User: The target is a MazF family toxin-antitoxin protein from Enterococcus.

Target sequence: MIRQNDVLILYIPFNDAAGRGKMRPALFVQRTHSGVKVFRITSKYATKSAKIQKRYYKIKDWKEAGLNKPSWIDIGESASFDLENFSPKKIGTLSTNDINSLAEFIEKYTG

Starting nanobody, numbered sequentially along the chain: QLQLVESGGGLVQAGGSLRLSCTASGRLATMGWFRQGPGKEREFVASIWLFLGTTYYADSVKGRFTISRDNAKNTLYLQMNSLKSEDTAVYYCAKAKGSSMFLDGLSVDDIDVWGKGTRVTVSS

Here is the predicted structure of the unmutated complex.
Amino acid sequence: MIRQNDVLILYIPFNDAAGRGKMRPALFVQRTHSGVKVFRITSKYATKSAKIQKRYYKIKDWKEAGLNKPSWIDIGESASFDLENFSPKKIGTLSTNDINSLAEFIEKYTG
Amino acid sequence: QLQLVESGGGLVQAGGSLRLSCTASGRLATMGWFRQGPGKEREFVASIWLFLGTTYYADSVKGRFTISRDNAKNTLYLQMNSLKSEDTAVYYCAKAKGSSMFLDGLSVDDIDVWGKGTRVTVSS
């Protein structure tokens, strides 16, 4: 029973396509015909380029969201997952404060 | 303040087609079309999340109506095909609240900004 704005733990392949990946938190944003779309969540902000950092939204209430440290949502790279092949684990849901702030962040990013 | 201006309504015969437009004066996010038929409540027709282009349709219009956008003109469209007399209504362009940005479909309570409406009449 996962819903939009839930924070999930998913196996996310590395971009190098070597068949490797790791379990990572992600934000469930929308259902698709084949599965779900997510934004990746990361705690690795300070080491990213300024260009990459501009697309990272800082989660205000990360503990309420089920995360164990300050974390960012990467809105610059969505990912699609086929739910037939894996069962995501829900660890929390974004607070109302973060839902509203994220919406504003996305609007400014695309504007 | 965001303003939404609809156009393109009119009289059309059943089976015909019509395209509605909605021009916006500001940033767009999750947008939709609603309609209000004679003696009825305002009801959801279609929505689009412009960031990813994801669309959703009410069952009554699926396969006949298409929501789309033109980012260069900051304009939202509703292409209405195979029109029926039941489609007669005032059609409203709408912007969803940020908290409703990800929803599959919208209700009137999800709407932040309404347009003025454009009348569509489908004659038999």

Reply: Every structure here, and every gain, loss or neutral effect, is computed rather than measured.

User: The binder's F51 rests against the target's F39, I75, I106, Y109 and T110. What does F51→L do?

Reply: Predicted affinity decreases sharply, and no reliable binding arrangement emerges. Leucine probably cannot cover this broad, largely hydrophobic patch as a ring does. The starting design remains the reference.

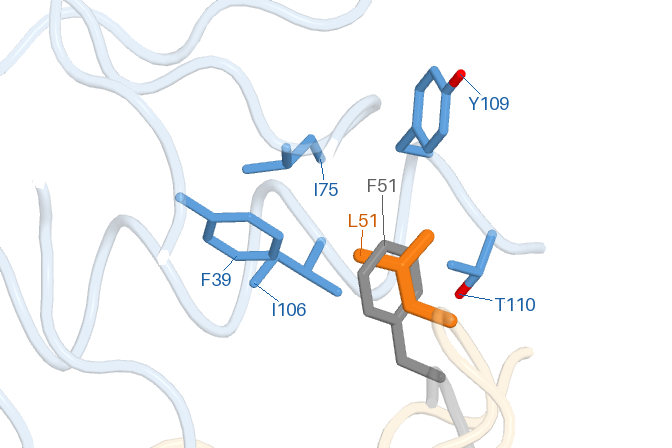
F51→L beside target F39, I106 and Y109, with the old side chain gray, the new one orange and target residues blue. Each close-up shows one of several predicted models, with close polar atoms joined by dashes; a bond that most other predictions lack is treated as absent in the text.

User: What about F102→V? That phenylalanine touches target Q4, N5, V29 and L102.

Reply: It underperforms badly in silico, so the reference stands. The binder cannot be placed with confidence, perhaps because valine is too short to reach those residues.

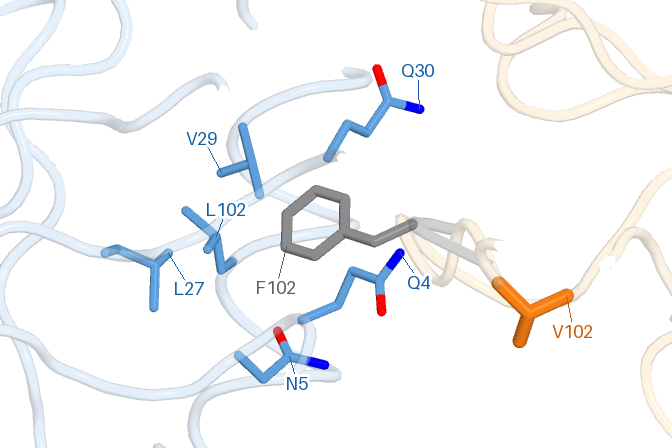
F102→V laid onto the earlier pose, near target Q4, N5, V29 and L102.

User: G98 only grazes target A103. How does G98→R fare?

Reply: The modelled interaction gets stronger, and this becomes the reference. R98 lies along target A103, E104 and E107, forming a salt bridge to E107 while the binder's K95 loses its own. A long, positive side chain likely suits this acidic helix face. Binder Y56 and D104 also gain polar contacts with target R31.

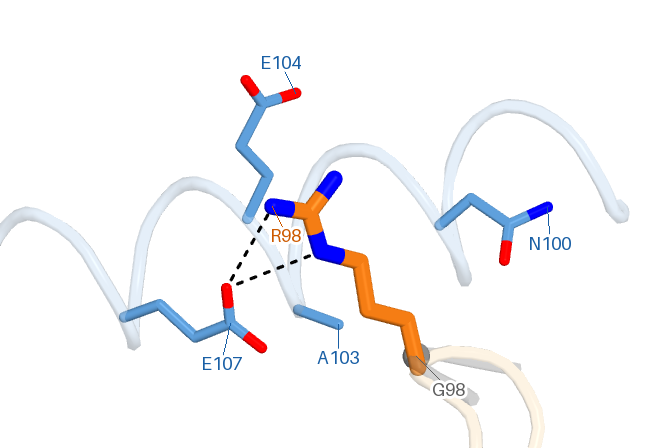
G98→R beside target A103, E104 and E107.

User: M101 contacts target A103, I106 and E107. What happens with M101→L?

Reply: The change is predicted to be very damaging, so methionine stays. The complex becomes uncertain; a branched side chain may fit this helix less well than a slender, flexible one.

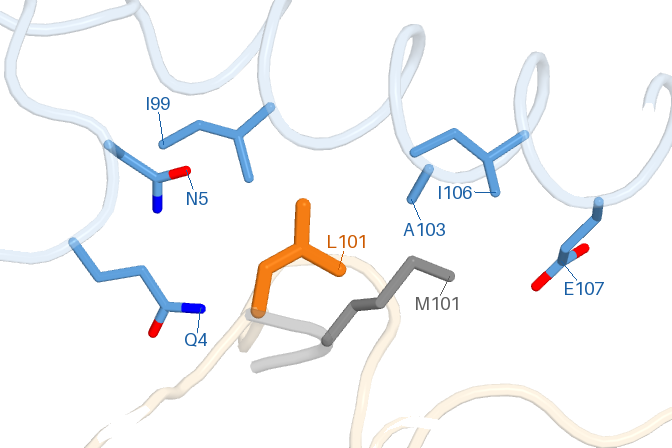
M101→L near target A103, I106 and E107.

User: And R98→N, where arginine touches target A103 and E104 and pairs with E107?

Reply: This is expected to be a weaker binder, and R98 is kept. Asparagine reaches only A103. Binder K95 regains its bridge to E107, apparently without making up for the lost reach and charge.

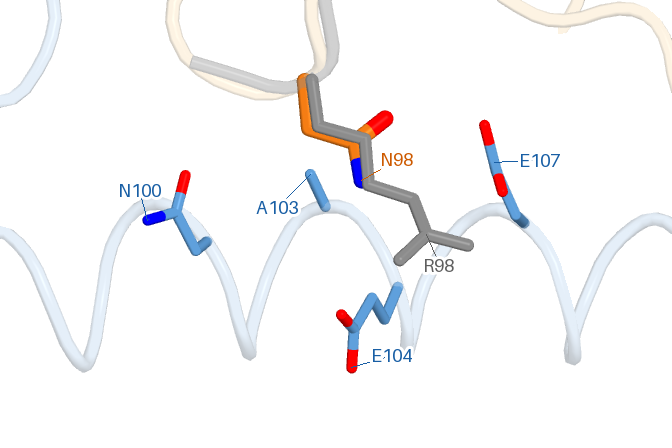
R98→N beside target A103, E104 and E107.

User: F102 now sits against target Q4, V29, L102 and I106. What does F102→Y give?

Reply: Predicted affinity increases, making this the reference. Y102 hydrogen-bonds to target N5, contacts V29, and bonds through its backbone to Q4 and Q30. Binder D104 gains a backbone bond to Q4 and trades its salt bridge with target R31 for a bond to that residue's backbone. Tyrosine seems to preserve ring packing while better satisfying the polar surroundings.

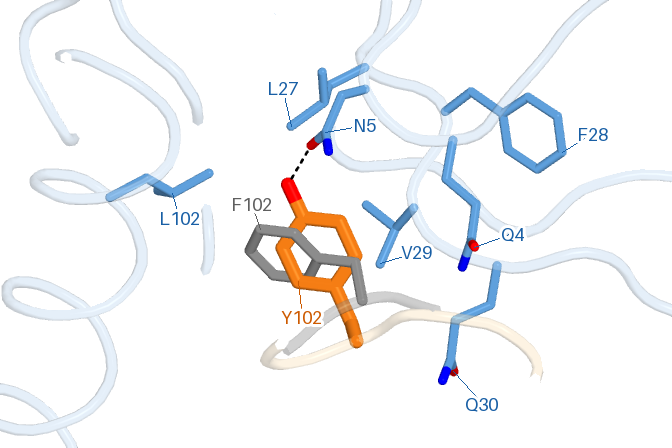
F102→Y among target Q4, N5, V29 and Q30.

User: Here R98 touches target A103 and bridges to both E104 and E107. What about R98→P?

Reply: The modelled interaction gets much weaker, so arginine remains. Proline merely brushes A103 and E107. It cannot form salt bridges, and its rigid backbone may also distort the loop.

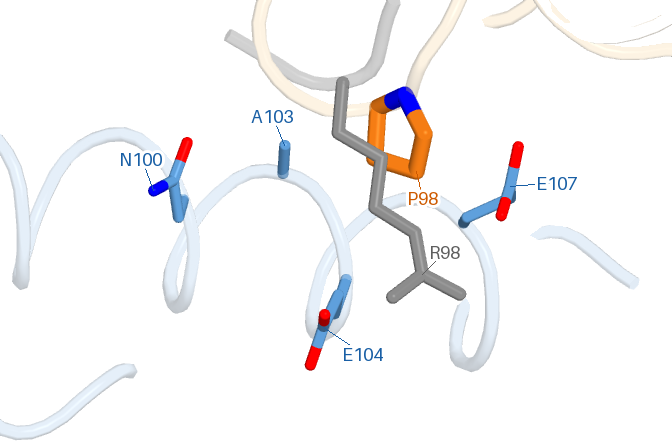
R98→P beside target A103, E104 and E107.

User: L28 has no consistent contact with the target. How does L28→T do?

Reply: It outperforms the reference in silico and replaces it. T28 settles against target I106 and E107, although binder F51 loses touch with target I75. The smaller side chain may let this loop approach the helix more closely.

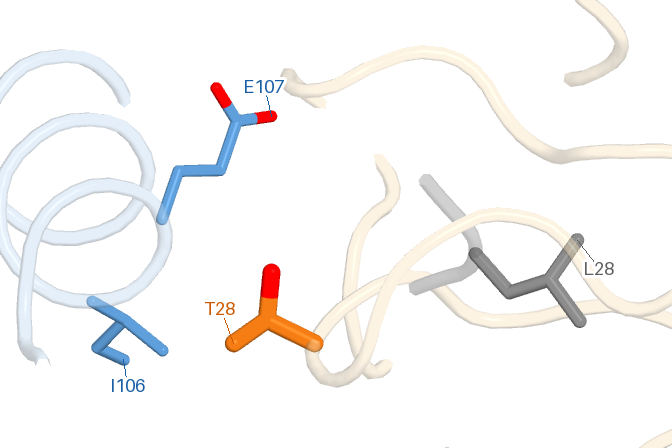
L28→T near target I106 and E107, with the old binder laid onto the new pose.

User: The binder's L103 just skims target Q4. What follows from L103→H?

Reply: It is predicted to be tolerated, with essentially no difference, and the reference keeps leucine. Histidine only skims Q4 and Q30, suggesting that neither side chain contributes much.

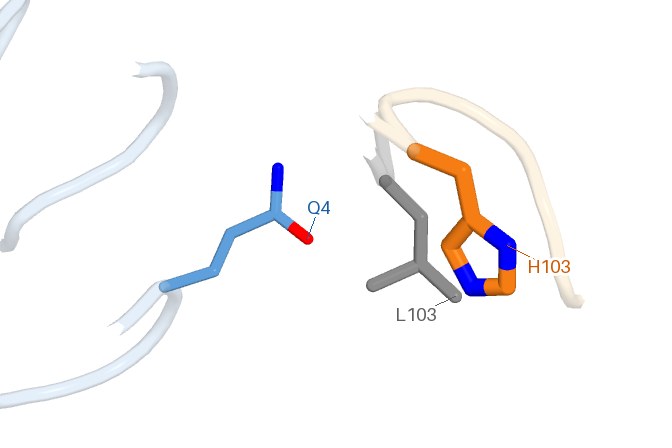
L103→H beside target Q4.

User: Y102 engages target Q4, N5, V29 and Q30. What does Y102→L do?

Reply: Predicted affinity decreases steeply, and tyrosine stays. Leucine hardly reaches those residues, and the hydrogen bonds from this position disappear. Binder F51 and M101 also lose contact with target Y109 and I106, respectively. Hydrophobicity alone seems insufficient here.

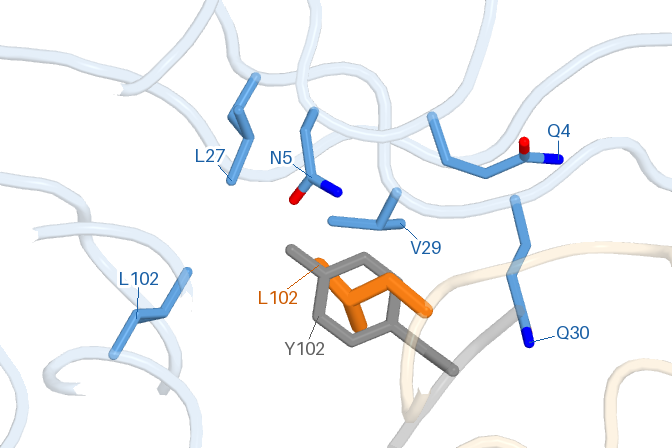
Y102→L among target Q4, N5, V29 and Q30.

User: R98 still lies along target A103, E104 and E107. How does R98→N fare in the current reference?

Reply: It is expected to be a far weaker binder and is set aside. This time no dependable complex is predicted. Losing the salt bridge probably matters again, but the contacts do not explain the larger penalty.

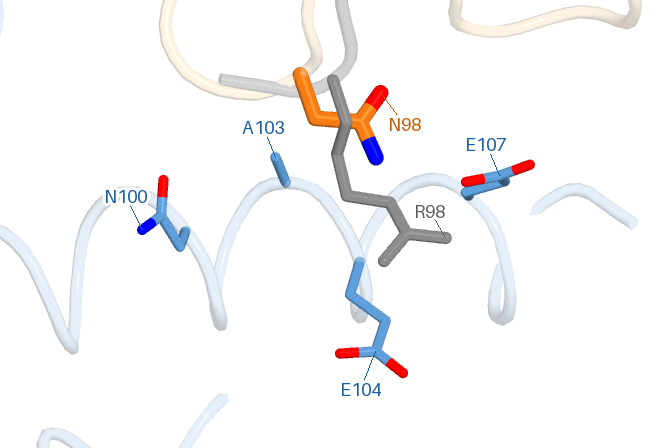
R98→N near target N100, A103, E104 and E107.

User: The binder's D104 rests on target Q4, bonds to it through its own backbone, and bonds to the backbone of target R31. What about D104→P?

Reply: The variant underperforms in silico and is dropped. Proline retains only a faint touch on Q4. It lacks both a backbone NH and a polar side chain, which likely accounts for the lost bonds.

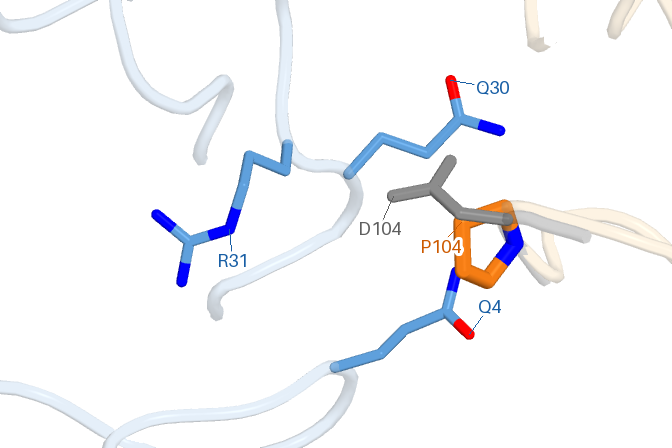
D104→P beside target Q4, Q30 and R31.

User: And D104→S, starting from those same bonds to Q4 and R31?

Reply: The modelled interaction gets weaker, so D104 stays. Serine sits only loosely by target Q4, Q30 and R31. Since it has an ordinary backbone, aspartate's side chain seems important in itself.

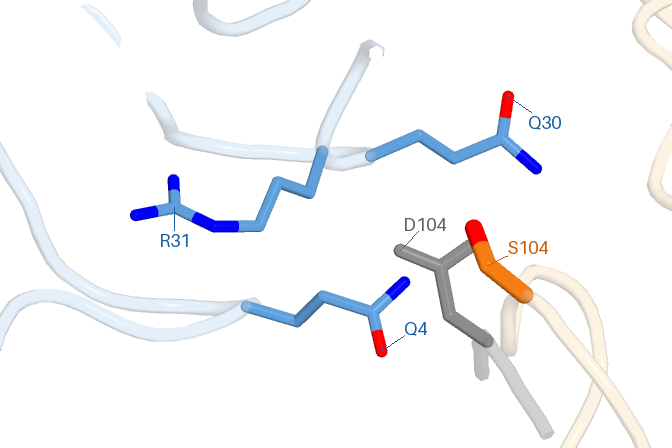
D104→S beside target Q4, Q30 and R31.

User: What does M101→F do, where methionine spans target A103, I106 and E107?

Reply: This step is predicted to be severely damaging, leaving the reference unchanged. The ring keeps A103 and I106 and reaches target I99 and L102, but leaves E107. Binder W49, R98 and Y102 lose packing against target I106, E107 and Q30, respectively. Its bulk may push these neighbours out of position.

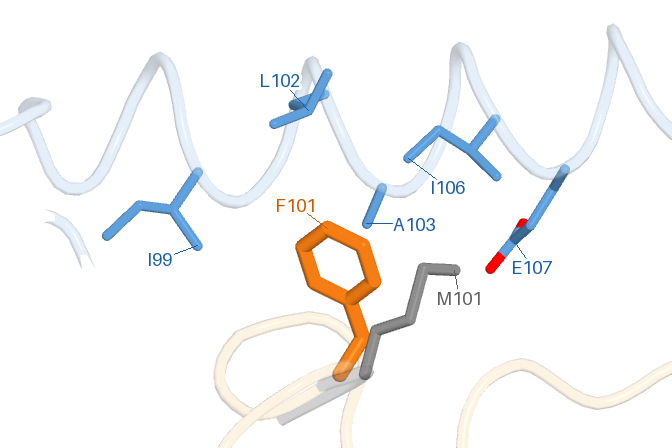
M101→F among target I99, L102, A103 and I106.

User: Y102 bonds to target Q4, N5 and Q30 and touches V29. What happens with Y102→W?

Reply: This is expected to be a stronger binder and becomes the reference. W102 keeps those hydrogen bonds and the V29 contact while extending to target I99, L102, A103 and I106. The larger indole probably fills the space between strand and helix while still offering a hydrogen-bond donor.

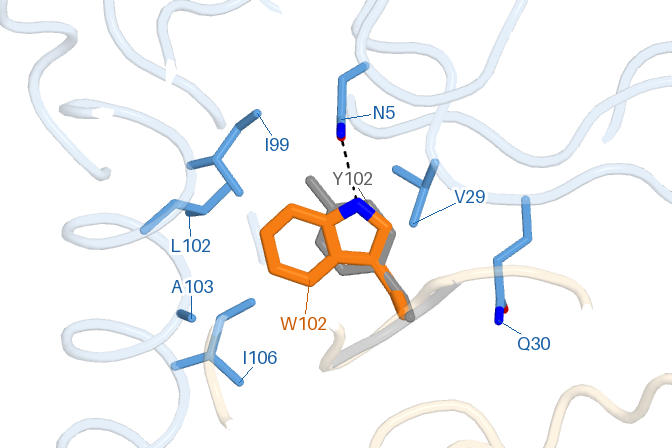
Y102→W among target N5, V29, I99, L102 and I106.

User: W49 covers target V29, Q30, F39 and I106. How does W49→F do?

Reply: Predicted affinity decreases, so tryptophan is retained. Phenylalanine holds only Q30 and I106, and binder T28 loses its contacts with the helix. The smaller ring apparently cannot span the patch.

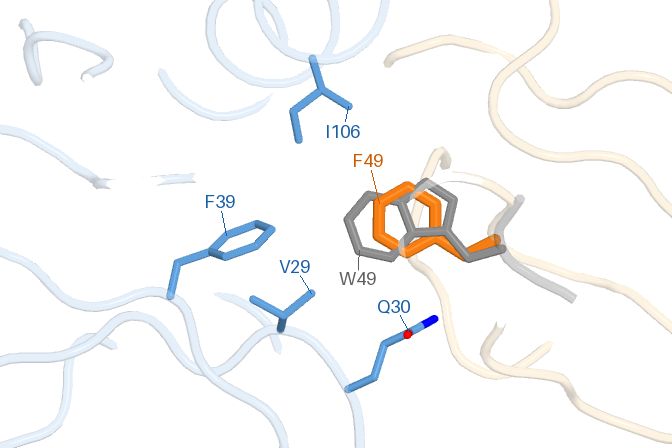
W49→F beside target V29, Q30, F39 and I106.

User: W102 reaches from target N5 and V29 across to I99 and I106. What about W102→D?

Reply: It underperforms heavily in silico, and W102 stays. No convincing placement is found, plausibly because aspartate removes the ring and puts a charge among hydrophobic residues.

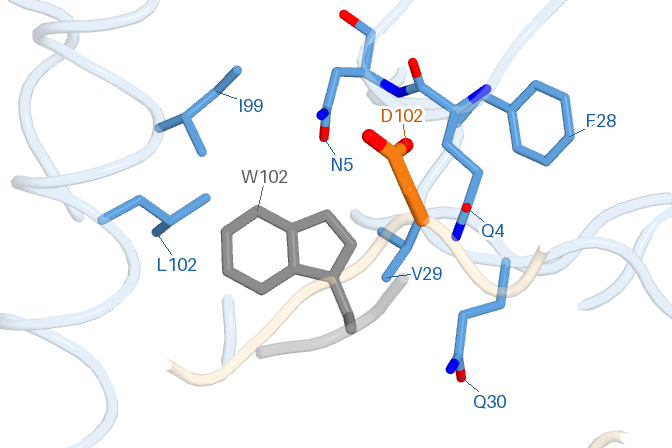
W102→D laid onto the earlier pose, near target N5, V29, I99 and L102.

User: Which design ranks highest overall?

Reply: The one carrying L28→T + G98→R + F102→W. It far outperforms the start in silico, and its interface is predicted with confidence.

Its sequence: QLQLVESGGGLVQAGGSLRLSCTASGRTATMGWFRQGPGKEREFVASIWLFLGTTYYADSVKGRFTISRDNAKNTLYLQMNSLKSEDTAVYYCAKAKRSSMWLDGLSVDDIDVWGKGTRVTVSS

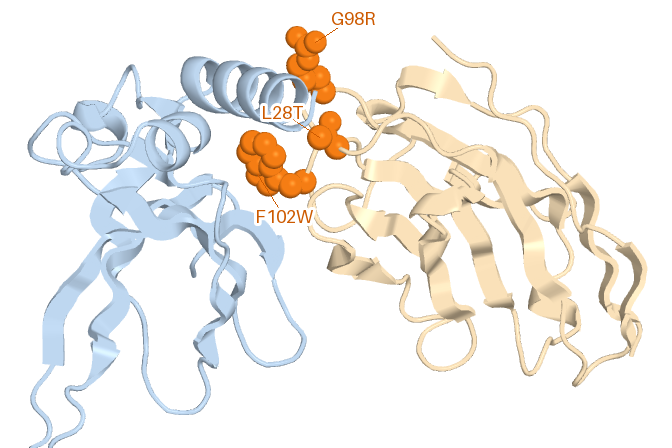
The whole final complex, with the target pale blue, the binder pale orange and side chains that differ from the start as orange spheres.

User: What does this target want from a binder?

Reply: The predictions favor aromatic coverage of the hydrophobic surface around target V29, F39 and I106, supplied by binder W49, F51 and W102. Position 102 does best with a large ring that can donate a hydrogen bond: tryptophan, then tyrosine, then phenylalanine.

Along the target helix, they favor a long, positive R98 pairing with target E107, a flexible M101 and a small T28. At the polar edge, binder D104 supplies hydrogen bonds to target Q4 and R31, while binder position 103 accepts either leucine or histidine.

They disfavor shrinking the aromatic residues, placing aspartate at 102, substituting branched or bulky side chains at 101, and replacing R98 or D104 with proline or a short, neutral polar residue.